Q: The site on the tr-type G domain of Pyrococcus horikoshii elongation factor 2 is mostly helical, with methionines and phenylalanines lying among charged and polar side chains. How does a 66-residue minibinder cover the greasy parts while accommodating the rest?

The target sequence is: ERIRNIGIAAHIDHGKTTLSDNLLAGAGMISEELAGKQLVLDFDEQEQARGITINAANVSMVHNYEGKDYLINLIDTPGHVDFGGDVTRAMRAIDGVIIVVDAVEGVMPQTETVVRQALREYVKPVLFINKVDRLIRELKLTPQQMMERFSKIIMDVNRLIQRYAPEEYKKKWMVKVEDGSVAFGSAYYNWALSVPFMKRTGVKFNEIIDLTLKGDNRTLRQKAPLHVVVLDMVVRHLPSPI

The starting binder is: DEMEINDLLMLIYTGLRAAEYFGMSEEQLKKLKKEIEENFEKLKKFKLSKEDEEKFKEYEEEAKKL

Structure prediction before any mutation:
């Protein structure tokens, strides 16, 4: 019920590893605050240590959402063209997946492959559009051009969901801007936004654009923390294990 | 048809949110309003489900405030 077994899936170099590392660092920052009170270690030091372990295969995080703590198990999934038993076995271990798409490159062939594999195993997707800092700083897109690029990526991902999801989920599992099953940002610079987050906090994208151009990475992380936005999306939209 | 309706509704919605949250100039907003209106016109050519009709009316009211 309060557990999420999830993976991150992406085309090569779209930011899978950076996202996973920085989600852990953010969730660990929350755990470090509580650890100063000895709260986490006092409950069950063996269980808490295992719940916050970092290894090559799996990582566990605790995220507070709406006053409740959720255990999020991040299970390493192959993010490339290898269709062997390892990919299938990894997908069978998870109930939900964060699909990461590079905002500069858009949906790529490996994106389609991993989305198809996840949907075949009844893994529910959410979308993170990554490397938005490159749209701002390198491509210097206008806000409208960025909106158009986000919209294109969302439509492409939803085409994949329509094509490959089980029939009963084709409509239900579409990712939507309005419910927050889509987030966008920069895993590298540790910020993200979603519509529900912007509505809740009043943070606006033009503020993030300005901070990105100034290189004020500390304020970026404070105003729009990556792990809060992405893990809120995970808890809200991805299923618990049966 | 369902995917094209969904795409048009999403384009209208994202346009409305961009007007609200992206910090656009008056010139950019004028272009955005025109694109939103064009997507409404395309959407009128389809027969909408009850759910989609409700979204259409909600977005239409919101767009009038631009």
């Amino acid at each position: 019920e309060r557990i999420r077994n999830i993976g991150i899936a992406a085309h090569i170099d779209h930011g899978k590893t950076t996202l996973s590392d920085n989600l852990l660092a953010g969730a660990g920052m929350i755990s470090e605050e509580l650890a100063g009170k000895q709260l986490v270690l006092d409950f069950d030091e063996q269980e808490q240590a295992r719940g916050i372990t970092i290894n090559a295969a799996n990582v566990s995080m605790v995220h507070n959402y709406e006053g409740k703590d959720y255990l999020i198990n991040l299970i390493d999934t192959p993010g490339h063209v290898d269709f062997g038993g390892d990919v299938t076995r990894a997908m069978r271990a998870i109930d939900g997946v964060i699909i990461v798409v590079d905002a500069v490159e858009g949906v790529m062939p490996q994106t389609e492959t991993v989305v198809r594999q996840a949907l075949r195993e009844y893994v529910k997707p959410v979308l993170f559009i990554n490397k938005v800092d490159r749209l701002i700083r390198e491509l210097k897109l206008t806000p409208q051009q960025m909106m158009e690029r986000f919209s294109k990526i969302i439509m492409d991902v939803n085409r994949l969901i329509q094509r490959y999801a089980p029939e009963e989920y084709k409509k239900k599992w579409m990712v939507k801007v309005e419910d927050g099953s889509v987030a966008f940002g920069s895993a590298y610079y540790n910020w993200a936004l979603s519509v529900p987050f912007m509505k809740r906090t009043g943070v606006k994208f033009n503020e993030i654009i300005d901070l990105t151009l100034k290189g004020d990475n500390r304020t970026l992380r404070q105003k729009a923390p990556l792990h809060v936005v992405v893990l809120d999306m995970v808890v809200r939209h991805l299923p618990s294990p049966i | 048809d369902e995917m094209e309706i969904n795409d048009l509704l999403m384009l209208i919605y994202t346009g409305l949110r961009a007007a609200e949250y992206f910090g656009m100039s008056e010139e950019q907003l004028k272009k955005l309003k025109k694109e939103i209106e064009e997507n409404f016109e395309k959407l009128k050519k389809f027969k909408l489900s009850k759910e989609d009709e409700e979204k259409f009316k909600e977005y239409e009211e919101e767009a009038k405030k631009l």

A: We can compare variants, each with one substitution in the baseline, meaning the best design so far. All structures and binding changes here are computed predictions, not experimental observations.

Q: How does predicted affinity change with K50E?

A: It holds steady, and the baseline stays. In the binder's third helix, neither Lys50 nor Glu50 keeps a lasting contact with the target, which probably explains why reversing the charge matters little.

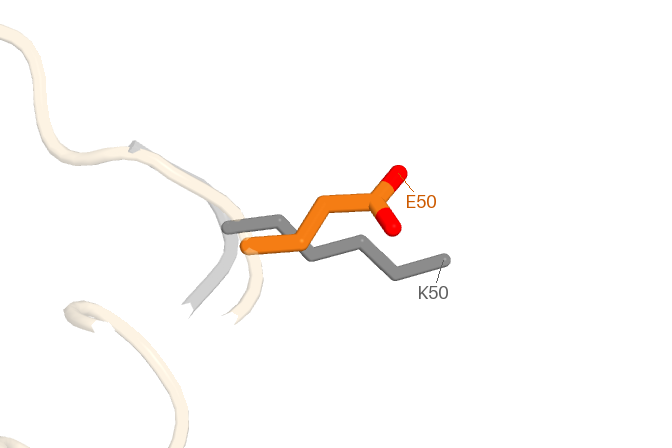
K50E, with the old side chain gray and the new one orange; target residues, blue in close-ups, are too distant to appear here. Throughout, dashed lines are the polar contacts of just the one model drawn; the text follows the consensus of the predictions, so the two can differ.

Q: Does D7Q favour binding or disfavour it?

A: It disfavours predicted binding and is dropped. Asp7, in the binder's first helix, rests against target Met155 and forms a salt bridge with target Arg159. Neutral glutamine keeps neither contact, the pose shifts, and binder Met3 leaves target Arg159, Gln162 and Met174. The acid may help position this end of the helix.

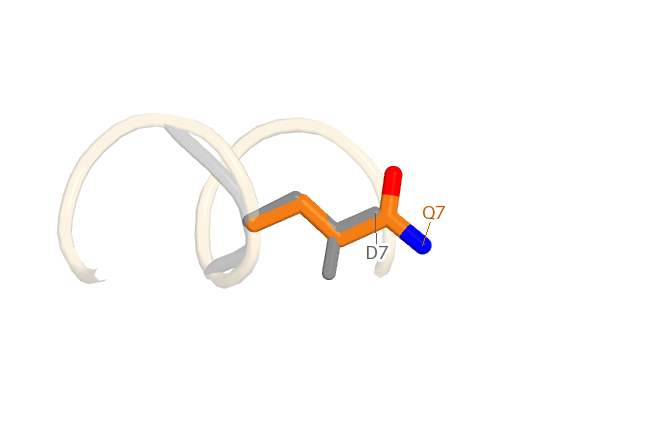
D7Q, with the old binder laid onto the new pose and no target residue near enough to draw.

Q: Which direction does predicted affinity move with D7E?

A: Sharply downward, so Asp7 stays. Glutamate preserves the charge and adds just one methylene, yet the binder has no reliable placement. There are no trustworthy new contacts to explain the loss.

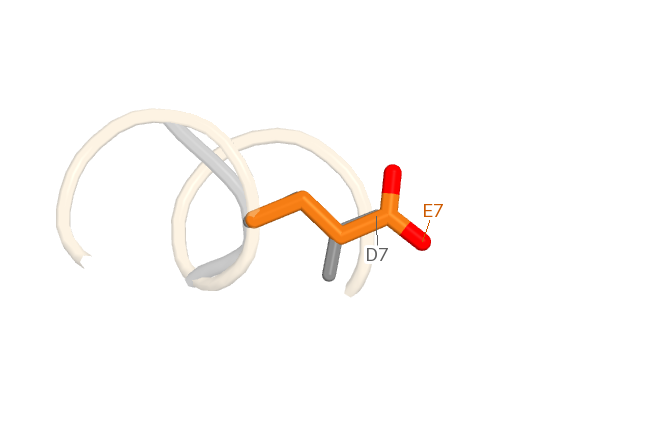
D7E, with the old binder overlaid on the new pose and no target residue in range.

Q: Would Y13K strengthen the binder's grip?

A: No, the predicted grip is far weaker. Tyr13, in the binder's first helix, lies against target Val177 and Glu178. Lysine could in principle pair with that glutamate, but no dependable pose emerges. The ring's broad surface may be what is missed.

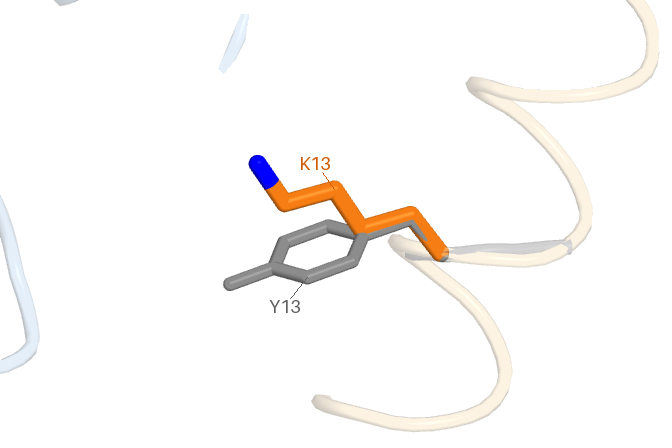
Y13K, with the old binder superimposed on the new pose and no target residue close enough to show.

Q: Does the binder bind better with F22Y?

A: No, it is predicted to bind far worse. Phe22, in the loop after the binder's first helix, nestles among target Pro143, Met147 and Phe205. With tyrosine the pose becomes uncertain, plausibly because a hydroxyl is hard to accommodate among nonpolar neighbours.

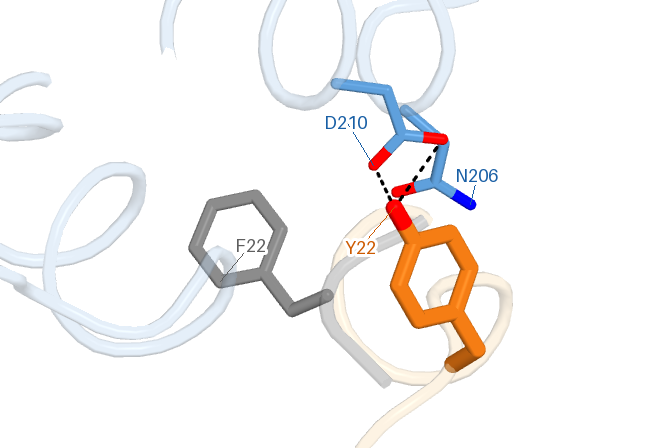
F22Y near target Asn206 and Asp210, with the old binder laid onto the new pose.

Q: Describe the change in predicted affinity with Y21F.

A: It holds steady, so the baseline keeps Tyr21. At this position, late in the binder's first helix, either ring lies against target Met198 and Lys199, and the backbone hydrogen-bonds to that of target Phe205. Phenylalanine also reaches target Lys204. The hydroxyl appears dispensable.

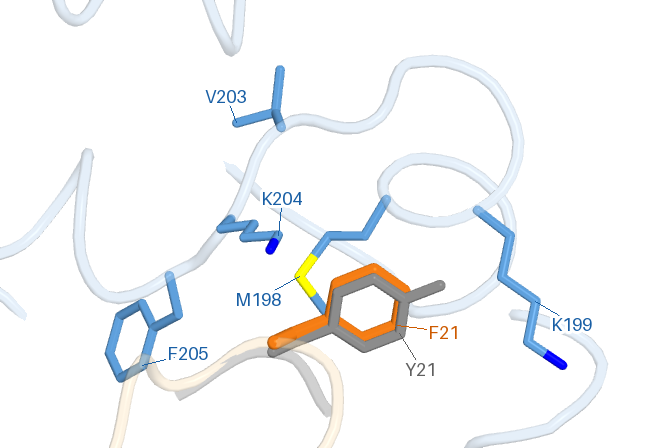
Y21F beside target Met198, Lys199, Val203, Lys204 and Phe205.

Q: Is E35N favourable or unfavourable for binding?

A: Neither, the predictions suggest, and it is not kept. Glu35, in the binder's second helix, hydrogen-bonds to target Gln144 but sits near the like charge of target Glu148. Asparagine only grazes Gln144, so relief from repulsion may offset the lost bond.

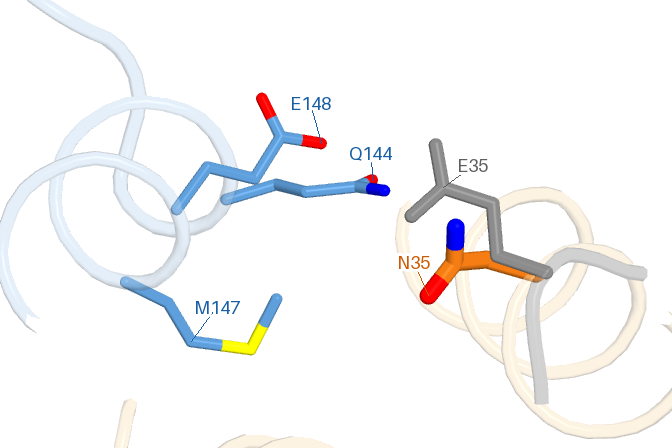
E35N with target Gln144, Met147 and Glu148.

Q: Which way does modelled affinity move with F22S?

A: Steeply downward. Serine is too small and polar to replace the binder's ring against target Pro143, Met147 and Phe205, and no convincing pose results. Together with the tyrosine variant, this suggests a need for nonpolar bulk.

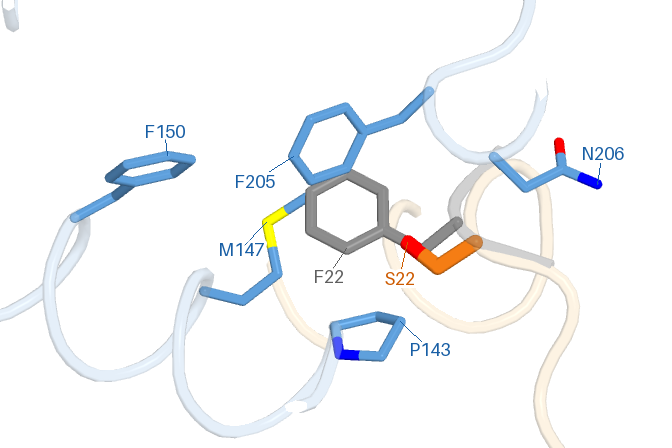
F22S among target Pro143, Met147, Phe150, Phe205 and Asn206.

Q: Would E51Y tighten the hold on the target?

A: No, it weakens the predicted hold. Glu51, in the binder's third helix, forms a salt bridge with target Lys171, which tyrosine merely brushes. Binder Met3 and Met10 also lose some packing, so the cost may extend beyond the missing charge pair.

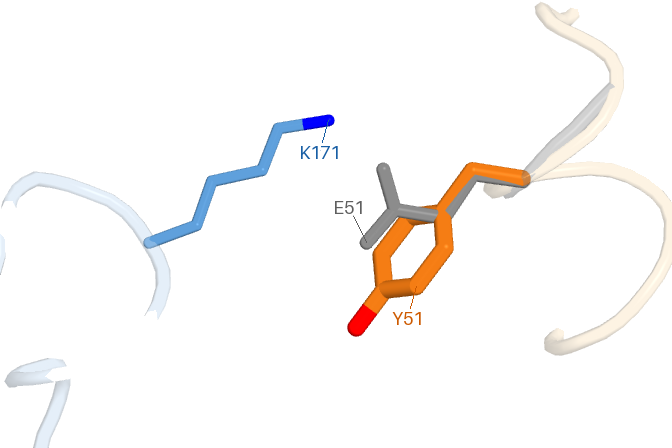
E51Y and target Lys171, with the old binder overlaid on the new pose.

Q: Is binding better with A18I?

A: No, much worse in the prediction, and the starting design remains the baseline. Ala18, in the binder's first helix, sets its methyl group against target Met147. Isoleucine leaves the placement unresolved, perhaps because a large branched side chain cannot fit so close to the target.

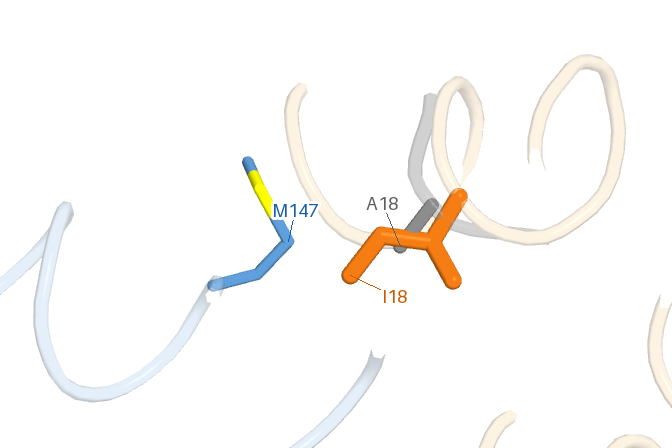
A18I beside target Met147.

Q: What happens to predicted affinity with Q28D?

A: It rises, and this variant becomes the baseline. Gln28, in the binder's second helix, skims target Thr142, Pro143 and Gln144. The shorter, charged aspartate likewise makes only glancing contact with Thr142 and Gln144, so the contacts do not explain the gain.

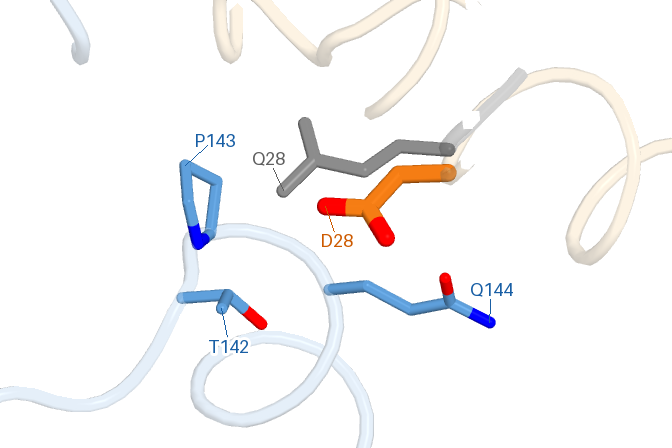
Q28D with target Thr142, Pro143 and Gln144.

Q: Does L32T favour binding or disfavour it?

A: It favours predicted binding and joins Q28D in the baseline. Leu32, in the binder's second helix, presses on target Met147, whereas threonine only lightly meets target Gln144 and Met147. Meanwhile, binder Asp28 gains a hydrogen bond to target Thr142, and both Asp28 and binder Lys31 settle against target Gln144. The smaller side chain may let its neighbours approach more closely.

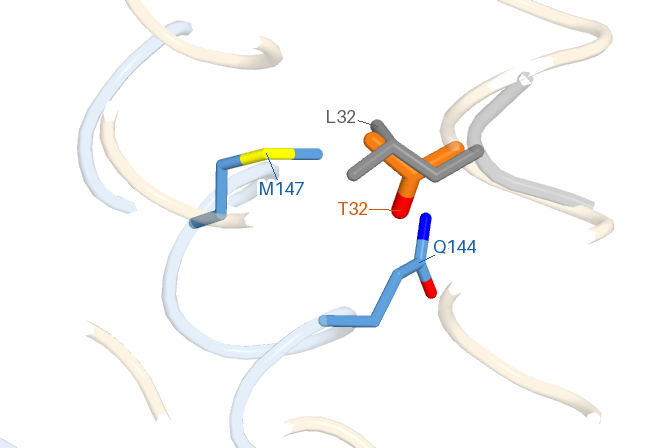
L32T near target Gln144 and Met147.

Q: On this baseline, which direction does predicted affinity take with Y13K?

A: Downward, though less severely than before, and Tyr13 stays. Binder Lys13 now forms a salt bridge with target Glu178 and packs against it, but lacks the ring's contact with target Val177. A charge pair apparently does not repay the loss of aromatic packing.

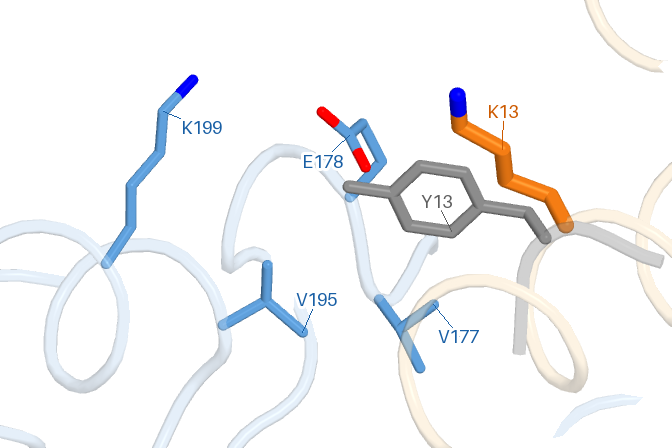
Y13K with target Val177, Glu178, Val195 and Lys199.

Q: Would T14I strengthen the grip?

A: No, computed binding stays roughly where it was, as does the baseline. Thr14, in the binder's first helix, contacts target Met147, and isoleucine adds target Ser151 and Val177. However, binder Met10 loses its contact with Ser151, so the packing may be redistributed more than improved.

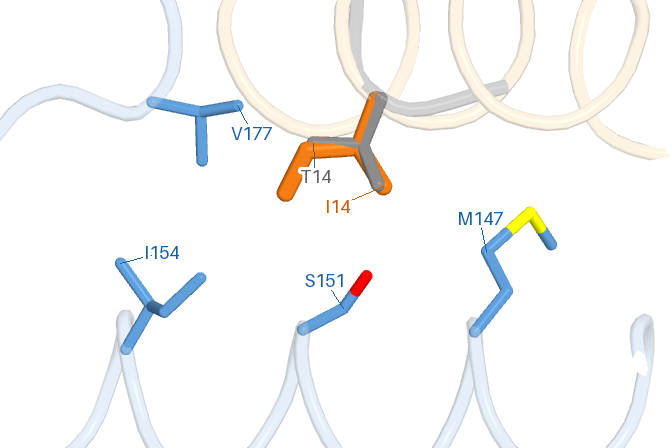
T14I among target Met147, Ser151, Ile154 and Val177.

Q: Does the binder do better with M24Q?

A: No, predicted binding is far worse. Met24, in the binder's loop, leans on target Pro143 and Gln144. Glutamine is similar in length but yields no credible pose. Its polar amide is probably a poor substitute for a thioether against the proline ring.

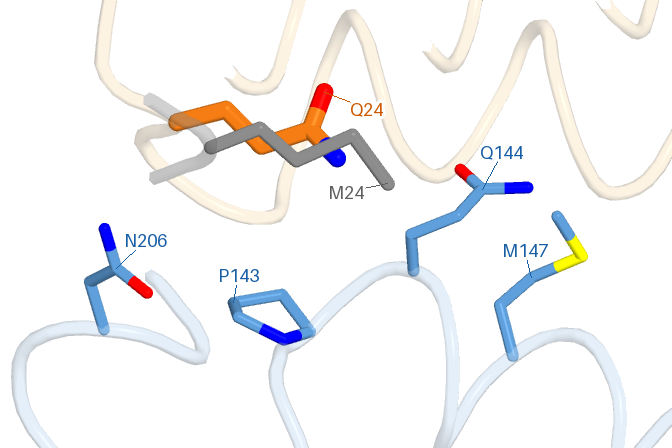
M24Q with target Pro143, Gln144, Met147 and Asn206.

Q: Describe how predicted affinity responds to Y21D.

A: It falls. Binder Asp21 keeps the backbone hydrogen bond to target Phe205, adds one to target Asn206 and touches target Lys204, but gives up the packing against target Met198 and Lys199. Since phenylalanine is tolerated here, the ring seems to be the valuable part.

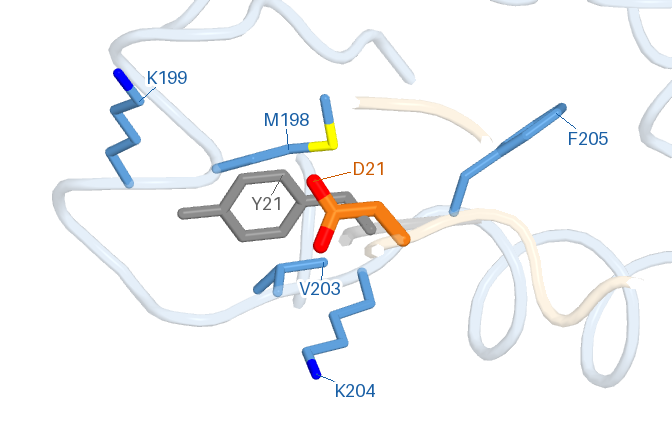
Y21D beside target Met198, Lys199, Val203, Lys204 and Phe205.

Q: Does D7E favour or disfavour binding on the present baseline?

A: It slightly favours predicted binding and is carried forward. Binder Glu7 meets target Met155 and pairs with target Arg159 just as aspartate does, so the contacts do not explain the small gain. The same substitution is very costly in the starting design; Q28D and L32T may together steady the pose enough to accept a longer acid.

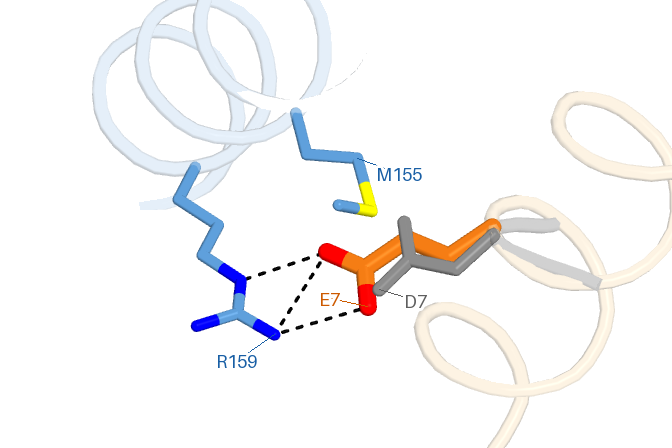
D7E with target Met155 and Arg159.

Q: Where does predicted affinity go with G23A?

A: Far downward, so Gly23 stays. In the binder's loop it scarcely reaches target Pro143 and Asn206. Alanine presses on Asn206, while binder Phe22 loses target Phe150 and Phe184, and binder Tyr21 loses target Lys199. The added methyl may crowd the loop or restrict its backbone, displacing the neighbouring rings.

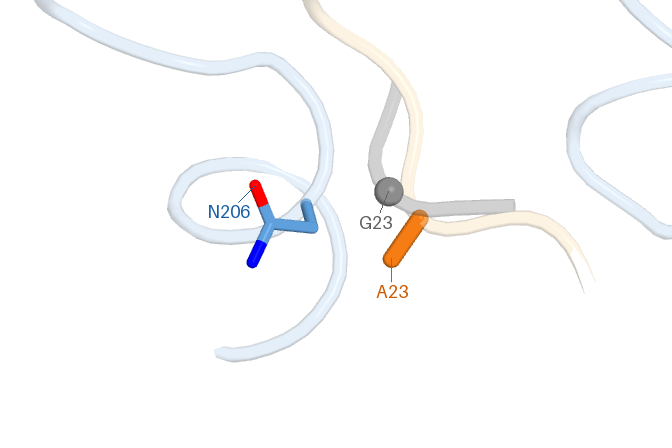
G23A next to target Asn206.

Q: Which design ranks highest overall?

A: The one carrying Q28D, L32T and D7E. Its predicted binding is far better than the starting design's, and its interface is modelled with confidence.

Its sequence is: DEMEINELLMLIYTGLRAAEYFGMSEEDLKKTKKEIEENFEKLKKFKLSKEDEEKFKEYEEEAKKL

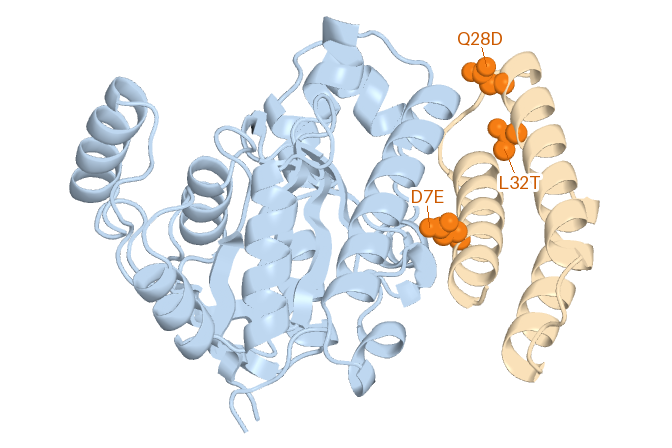
The whole final complex, with the target pale blue, the binder pale orange and the side chains that differ from the start as orange spheres.

Q: What does this target want from a binder?

A: The predictions favour nonpolar packing along the binder's first helix and the following loop. Binder Phe22 sits among target Pro143, Met147, Phe150, Phe184 and Phe205, supported by a small Ala18, a glycine at 23 and a nonpolar Met24. Aromatic rings are preferred at binder positions 13 and 21, with tyrosine or phenylalanine serving at 21. Binder Met10 and Leu11 cover target Met155, and binder Met3 reaches target Met174, though no variant tests these three.

Around that core, the predictions favour acids at binder positions 7 and 51, facing target Arg159 and Lys171 respectively, with the better length at 7 depending on the rest of the design. On the second helix, they favour Asp28 and the compact Thr32 near target Thr142 and Gln144.

They argue against extra bulk at binder positions 18 and 23, polar groups at 22 and 24, trading the rings at 13 and 21 for charges, and removing the acids at 7 and 51. In these variants, a new salt bridge or hydrogen bond does not make up for lost ring packing in predicted binding.